How does a nanobody hold a surface that mixes aromatic rings, exposed backbone and long, positively charged side chains? This site on a YdhG-like domain-containing protein from Rhodobacterales poses that problem: rings offer packing, but polar groups stripped of water need new partners. Every structure and change in binding here is predicted, not measured.

Target sequence: MDEVAEFLAKVEPPRRHAEASELDALFRKVTGWQPRFYKGGMLGYGRYDYTYASGRSGSTFATGFAPRKAKLSIYIMPGYANFDPILARLGKHSKGKSCLYLNKLADADTDVLAELVRAGLKDLNGHWPVQPT

Starting nanobody: QVQLVETGGGLVQPGGSLKLSCAASGSIVEEIAMGWYRQAPGKQRELVATMSFLGRTNSEDSVKGRFTISRDNAKNTVYLQMNSLKPEDTAVYYCNADEDPYGFFSYWGQGTQVTVSS

Structure prediction before any mutation:
């Protein structure tokens, strides 16, 4: 069974399930990539290998989301570029240390969210090469 | 392995100030996102302030204007300047450093107690 389809089918409540499906469609359209399921309840799109000056390294998805019960977590690589001008147009949100939170998808302008995803990928690619999923 | 050691907590009167320090092992504060969290008794741990590896900062609404995160790269240390302290700021304050770019894995300090009481 497709891990992505299985994950999306289990997202609750029904409103969150619908929001996750809509986000998946948005991320697929914006990136042109397929999602991959990541443990911890996340869908990731694309990938990159990071290496810090210290020699610390790893791999992860380039962008993605997690449909949590209380909030939607949106994973844009924070801290590389100033995204405040885009965020100011997004609608109601809050920021975590390394992600963006939406209480519900309806709080956000989805065209602006797509713009943010594209901006994040462009910025990330300037630091580490971004690859398709 | 990254080790984080918080210092600077203590007892302070309402309206007072404290400056917390988080010393990190190695030269990592310029490579990873760092943050301050706090946990009051019986409450969930909550984010207070963040700093990206590029030095961009953010503070939560409940402390905005009163708390400022900063860093000293030469000392590999992140700070939290806390002004105009209120009794509701009473909590254990924890330093956190991301291991990966999204913070799915991270390092925690052991925490430092801040008590705001008359």
């Amino acid at each position: 069974m497709d891990e992505v389809a299985e994950f999306l089918a289990k997202v609750e409540p029904p409103r969150r399930h619908a929001e996750a499906s809509e986000l998946d469609a948005l991320f697929r359209k914006v990136t042109g990539w397929q999602p991959r399921f990541y443990k911890g309840g996340m869908l990731g799109y694309g990938r990159y290998d990071y290496t810090y000056a210290s020699g610390r390294s790893g791999s992860t998805f380039a962008t993605g989301f997690a449909p949590r019960k209380a909030k939607l977590s949106i994973y844009i690589m924070p801290g590389y570029a100033n995204f405040d001008p885009i965020l100011a147009r997004l609608g109601k949100h809050s920021k975590g240390k390394s992600c963006l939170y939406l209480n519900k998808l309806a709080d956000a302008d989805t065209d602006v969210l797509a713009e943010l995803v594209r901006a994040g990928l462009k910025d990330l690619n300037g630091h580490w090469p971004v690859q398709p999923t | 392995q990254v080790q984080l050691v918080e210092t600077g907590g203590g007892l302070v009167q309402p309206g007072g100030s404290l400056k917390l320090s988080c010393a990190a092992s190695g030269s990592i504060v310029e490579e990873i996102a760092m943050g301050w969290y706090r946990q009051a008794p019986g409450k969930q741990r909550e984010l207070v302030a963040t700093m990206s590896f590029l030095g961009r900062t953010n503070s939560e609404d409940s402390v905005k204007g009163r708390f400022t995160i900063s860093r000293d790269n030469a000392k590999n240390t992140v700070y939290l300047q806390m002004n105009s302290l209120k009794p509701e700021d009473t909590a254990v304050y924890y330093c956190n450093a991301d291991e990966d770019p999204y913070g799915f894995f991270s390092y925690w300090g052991q925490g430092t107690q801040v008590t705001v009481s008359s």

Numbering runs sequentially along each chain rather than by an antibody scheme, and mutations always belong to the binder.

Do p.Thr50Val and p.Pro101Val together hurt binding? Yes, binding is predicted to suffer. In the starting design, binder Thr50 rests against target Lys97, and CDR3's Pro101 against target Tyr50. The valines remove a hydroxyl and a backbone-restraining ring, but no reliable pose emerges to show which matters.

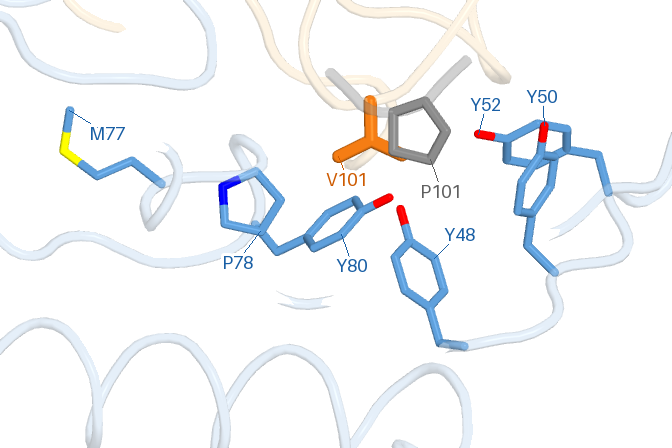
Binder p.Pro101Val near target Tyr50 and Tyr52, with the old side chain gray, the new one orange and target residues blue. Only one of the repeated predictions is pictured each time, with dashes for its possible hydrogen bonds; only those that persist from model to model count as bonds in the text.

Would p.Phe53Arg improve on the starting design? Yes, it is a predicted improvement, and becomes the current lead. Both side chains at this CDR2 position pack against target Tyr80, a ring that can suit arginine's flat, charged tip. Elsewhere, binder Arg56 gains a hydrogen bond to target Asn82, and binder Glu99 replaces Glu31 against target Tyr52 and Ser54, so the benefit may be indirect.

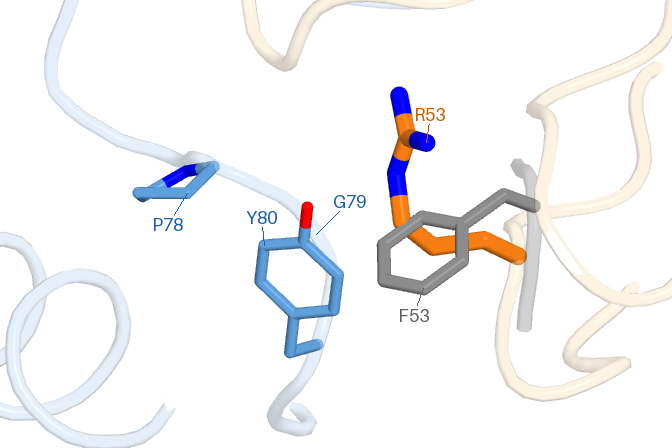
Binder p.Phe53Arg beside target Pro78, Gly79 and Tyr80.

Would p.Tyr107Gly strengthen the grip? No, the predicted grip is far weaker, with no dependable pose. Binder Tyr107 in CDR3 hydrogen-bonds to target Arg56. Glycine cannot supply that side-chain bond and may also loosen the loop.

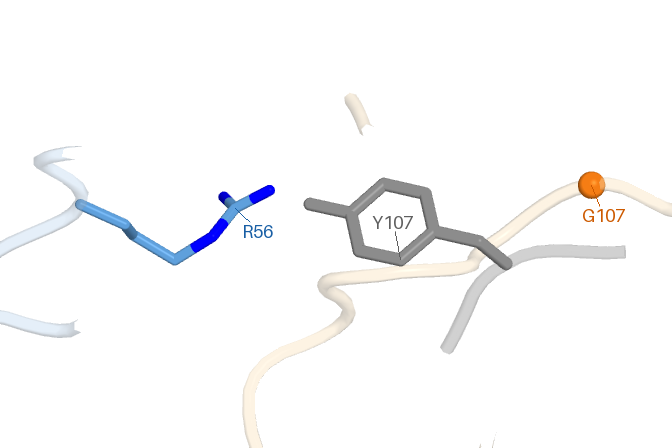
Binder p.Tyr107Gly on the earlier pose, with target Arg56.

Are p.Ser27Arg and p.Pro101Arg a gain or a loss? A large predicted loss, leaving the pose uncertain. Binder Ser27 in CDR1 only grazes target Ala53, whereas Pro101 now nestles among target Tyr48, Tyr52 and Pro78. That largely nonpolar patch may suit a compact ring better than a long cation, though either mutation could be responsible.

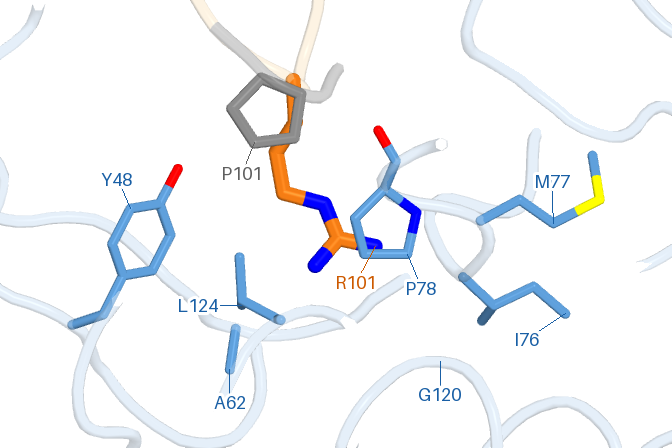
Binder p.Pro101Arg on the earlier pose, near target Tyr48 and Pro78.

With p.Asn96Val, is the complex more or less stable? Much less stable, by prediction, and no convincing pose forms. Binder Asn96 in CDR3 touches and hydrogen-bonds to target Lys97. Valine is similar in size but has no oxygen to offer the lysine, which probably explains the cost.

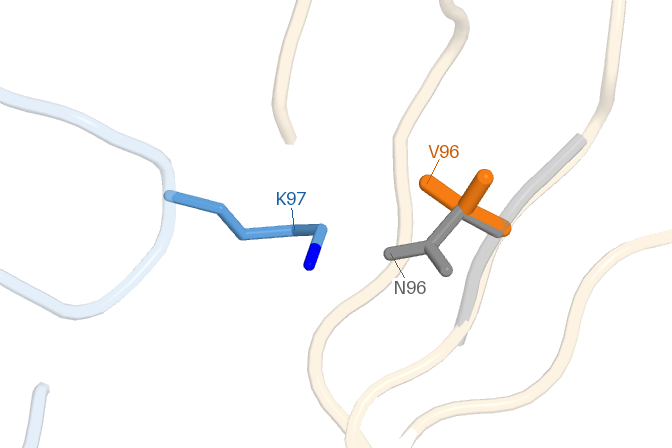
Binder p.Asn96Val on the earlier pose, with target Lys97.

Is there any harm in p.Arg53Ile with p.Asp98Tyr? Yes, predicted binding suffers badly, and the pose is unresolved. Binder Arg53 lies against target Tyr80, while CDR3's Asp98 forms a salt bridge with target Lys97 and a hydrogen bond with target Ser98. Both binder charges vanish together, so their effects cannot be separated.

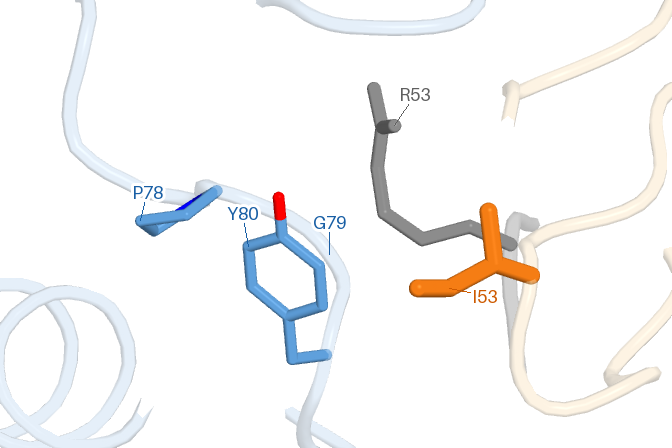
Binder p.Arg53Ile on the earlier pose, beside target Gly79 and Tyr80.

Would p.Gly35Leu with p.Asp98Ser improve on the current lead? No, this is a major predicted setback, without a trustworthy pose. Serine could hydrogen-bond but cannot balance the charge of target Lys97. Binder Gly35 in CDR1 just brushes that lysine, so leucine might also crowd it.

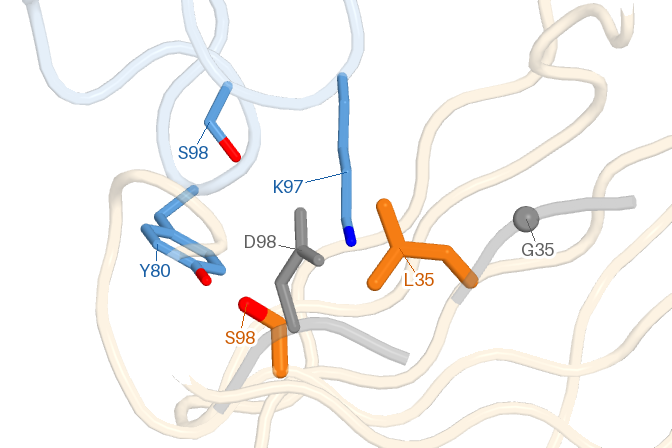
Binder p.Asp98Ser and p.Gly35Leu near target Tyr80, Lys97 and Ser98.

Do p.Pro101Ile and p.Gly103Asn tighten the hold? No, the modelled hold weakens, and the binder sits differently. Its Ile101 meets target Thr60 instead of proline's partners, target Tyr48, Tyr52 and Pro78. Binder Asn103 skims target Tyr75 and Ser98, adding little to glycine's faint contact. Proline and glycine both shape backbones, so CDR3 geometry may be the cause.

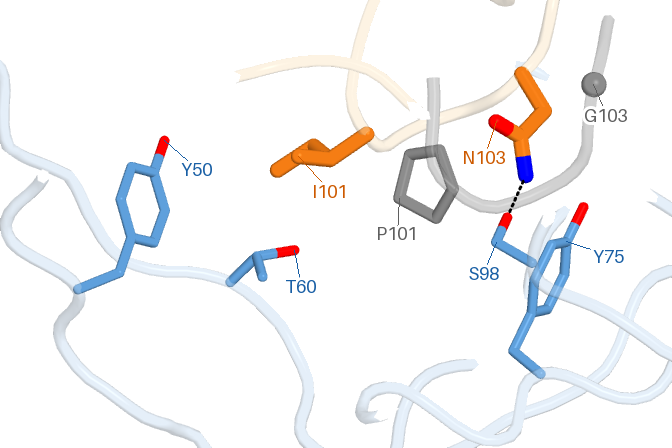
Binder p.Pro101Ile and p.Gly103Asn near target Tyr50, Thr60, Tyr75 and Ser98, with the old binder laid onto the new pose.

Do p.Ser52Tyr and p.Tyr102Asn amount to a gain or a loss? A predicted gain, and this mutant becomes the current lead. In CDR2, the new ring covers target Gly79, which serine scarcely reached; glycine leaves backbone open to such packing. In CDR3, Asn102 gives up tyrosine's packing on target Phe61, Tyr75, Ile76 and Pro78, but keeps a hydrogen bond to target Ala62's backbone and bonds through its own backbone to target Tyr48. The pose shifts, returning binder Glu31 to target Tyr52 and Ser54, so neither mutation earns sole credit.

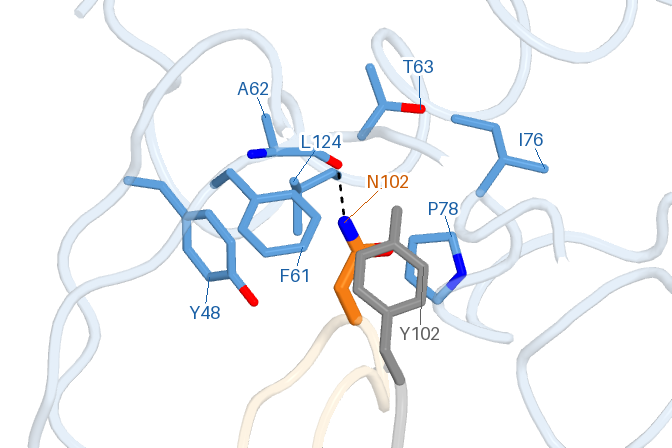
Binder p.Tyr102Asn among target Tyr48, Phe61, Ala62 and Pro78.

Do p.Leu54His and p.Asn102Tyr make the complex more or less stable? It is about equally stable in the prediction, so the current lead stays. Binder position 54 trades packing on target Tyr80 for target Gly79, Ala81 and Asn82, including a backbone hydrogen bond to the glycine. Binder Tyr102 regains its former packing, but the pose shifts and binder Glu31 loses contacts. These changes may cancel.

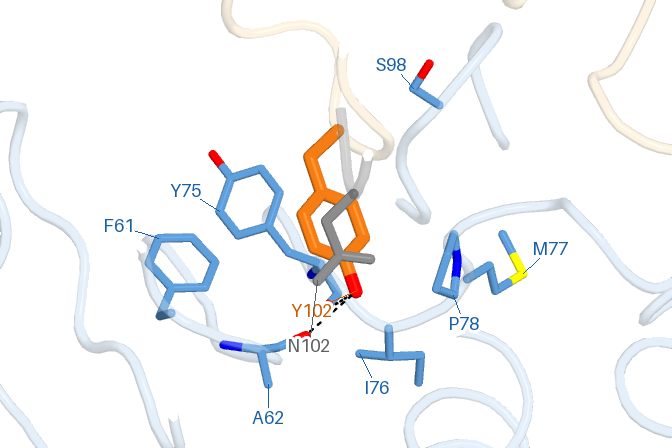
Binder p.Asn102Tyr among target Phe61, Ala62, Tyr75 and Pro78.

Does pairing p.Glu31Val with p.Tyr52Phe hurt? Yes, predicted binding drops sharply, with no credible pose. Binder Glu31 in CDR1 hydrogen-bonds to target Ser54's side chain and the backbone of target Ala53 and Ser54, which valine's side chain cannot do. Phenylalanine retains a ring for target Gly79, making valine the likelier, though unproven, cause.

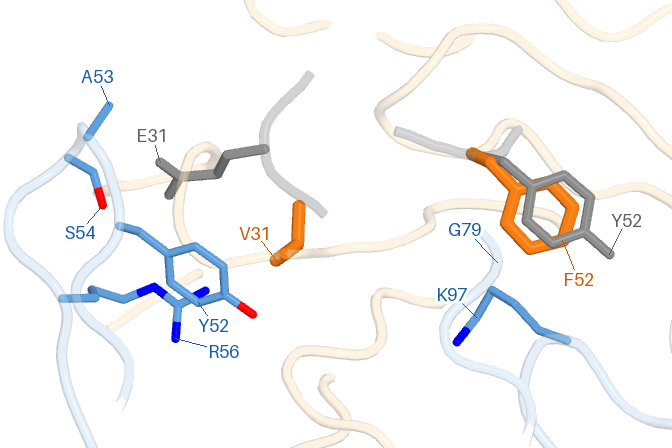
Binder p.Tyr52Phe and p.Glu31Val on the earlier pose, near target Ala53, Ser54 and Gly79.

Would p.Asp98Trp be a step up from the current lead? No, it is a large predicted step down, with the pose undetermined. This mutant isolates binder Asp98: exchanging its bonds to target Lys97 and Ser98 for a bulky, neutral ring is enough for the loss.

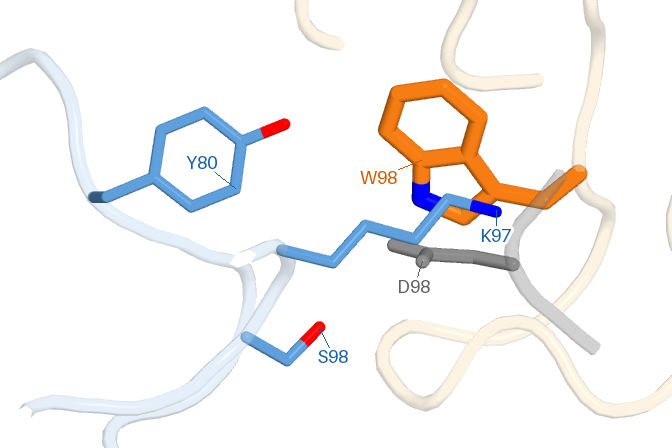
Binder p.Asp98Trp near target Tyr80, Lys97 and Ser98.

Would p.Gly26His with p.Asp98Asn firm up the grip? No, the computed grip weakens greatly, and no pose is reliable. Binder Gly26 in CDR1 lies at the fringe of target Ser54 and Arg56, and its replacement could contribute. Still, asparagine keeps aspartate's shape without its charge, and every neutral replacement so far fares badly, suggesting that target Lys97 needs the anion.

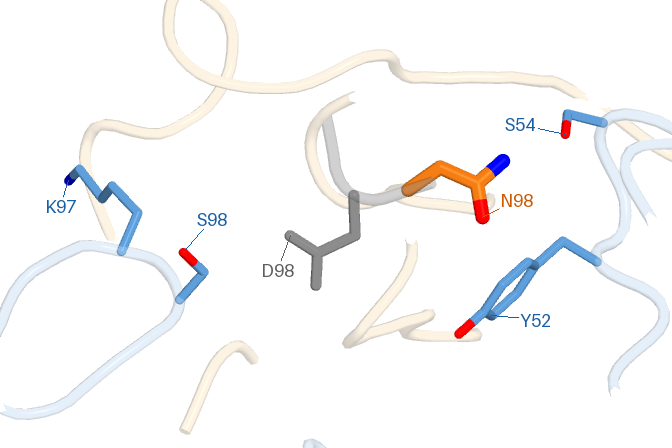
Binder p.Asp98Asn with target Tyr52, Ser54, Lys97 and Ser98.

Is combining p.Glu31Asp and p.Phe104Tyr a gain or a loss? A predicted gain, carried forward as the current lead. The shorter acid keeps glutamate's contacts and adds a salt bridge and a backbone hydrogen bond to target Arg56. In CDR3, Tyr104 leaves target Phe61, Thr63 and Tyr75 for target Gly40. Binder Arg53 also bonds to target Tyr52. Better charge pairing is plausible, but neither mutation is tested alone.

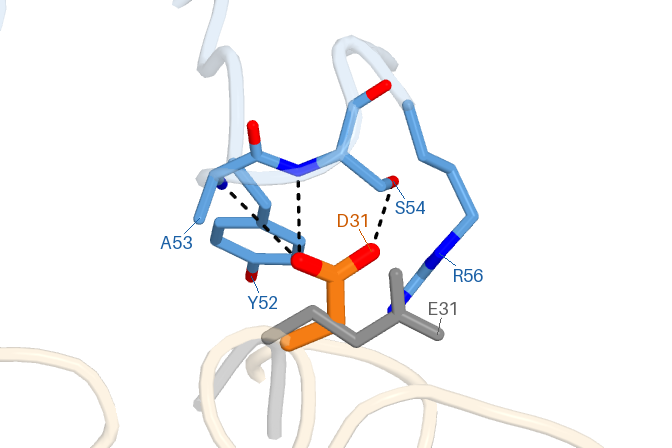
Binder p.Glu31Asp beside target Tyr52, Ala53, Ser54 and Arg56, with the old binder laid onto the new pose.

With p.Ala33Pro and p.Tyr104Thr, does stability rise or fall? It is predicted to fall. In CDR1, proline packs against target Lys97, which alanine hardly touches, while binder Thr104 exchanges target Gly40 for target Met42, Phe61 and Tyr75. However, binder Asp31 loses its salt bridge and binder Tyr37 its hydrogen bond to target Lys97. The added packing apparently cannot repay them.

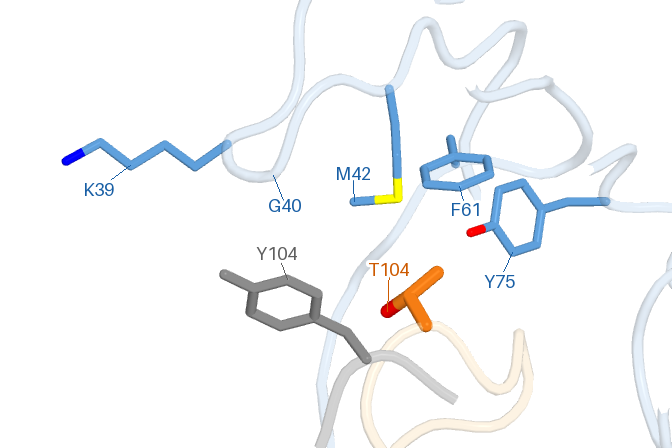
Binder p.Tyr104Thr among target Gly40, Met42, Phe61 and Tyr75.

Do p.Asp31Asn and p.Asn96Gln cost any binding? Yes, a great deal, by prediction. The pose shifts, and binder Asn31 merely grazes target Tyr52, losing aspartate's bonds to target Ala53, Ser54 and Arg56. Binder Gln96 no longer hydrogen-bonds to target Lys97. Charge at the first position and length at the second may both matter.

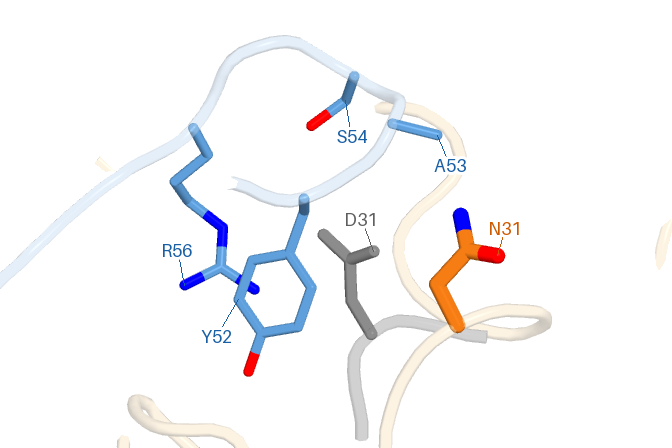
Binder p.Asp31Asn near target Tyr52, Ala53, Ser54 and Arg56.

The best design overall carries p.Glu31Asp, p.Ser52Tyr, p.Phe53Arg, p.Tyr102Asn and p.Phe104Tyr. It is predicted to bind far better than the start, with moderate confidence in its interface.

Final nanobody: QVQLVETGGGLVQPGGSLKLSCAASGSIVEDIAMGWYRQAPGKQRELVATMYRLGRTNSEDSVKGRFTISRDNAKNTVYLQMNSLKPEDTAVYYCNADEDPNGYFSYWGQGTQVTVSS

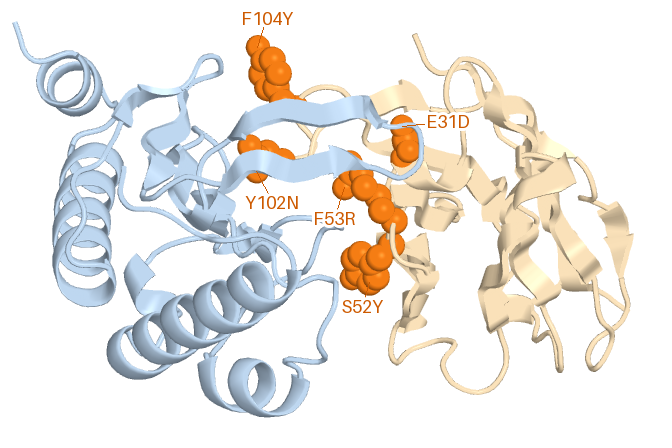
The final complex, with the target pale blue, the binder pale orange and side chains that differ from the start as orange spheres.

For this target, the predictions favor acids facing its positive charges: binder Asp98 at target Lys97, supported by the short amide of binder Asn96, and binder Asp31 at target Ser54 and Arg56. They also favor keeping binder Tyr107 and placing arginine at 53. On evidence from paired mutations only, they favor binder Pro101, a ring at binder position 52 over target Gly79, and tyrosine at 104, while 102 accommodates asparagine or tyrosine. They discourage neutralizing either acid, making position 96 nonpolar or longer, and buying extra packing at the expense of these polar bonds.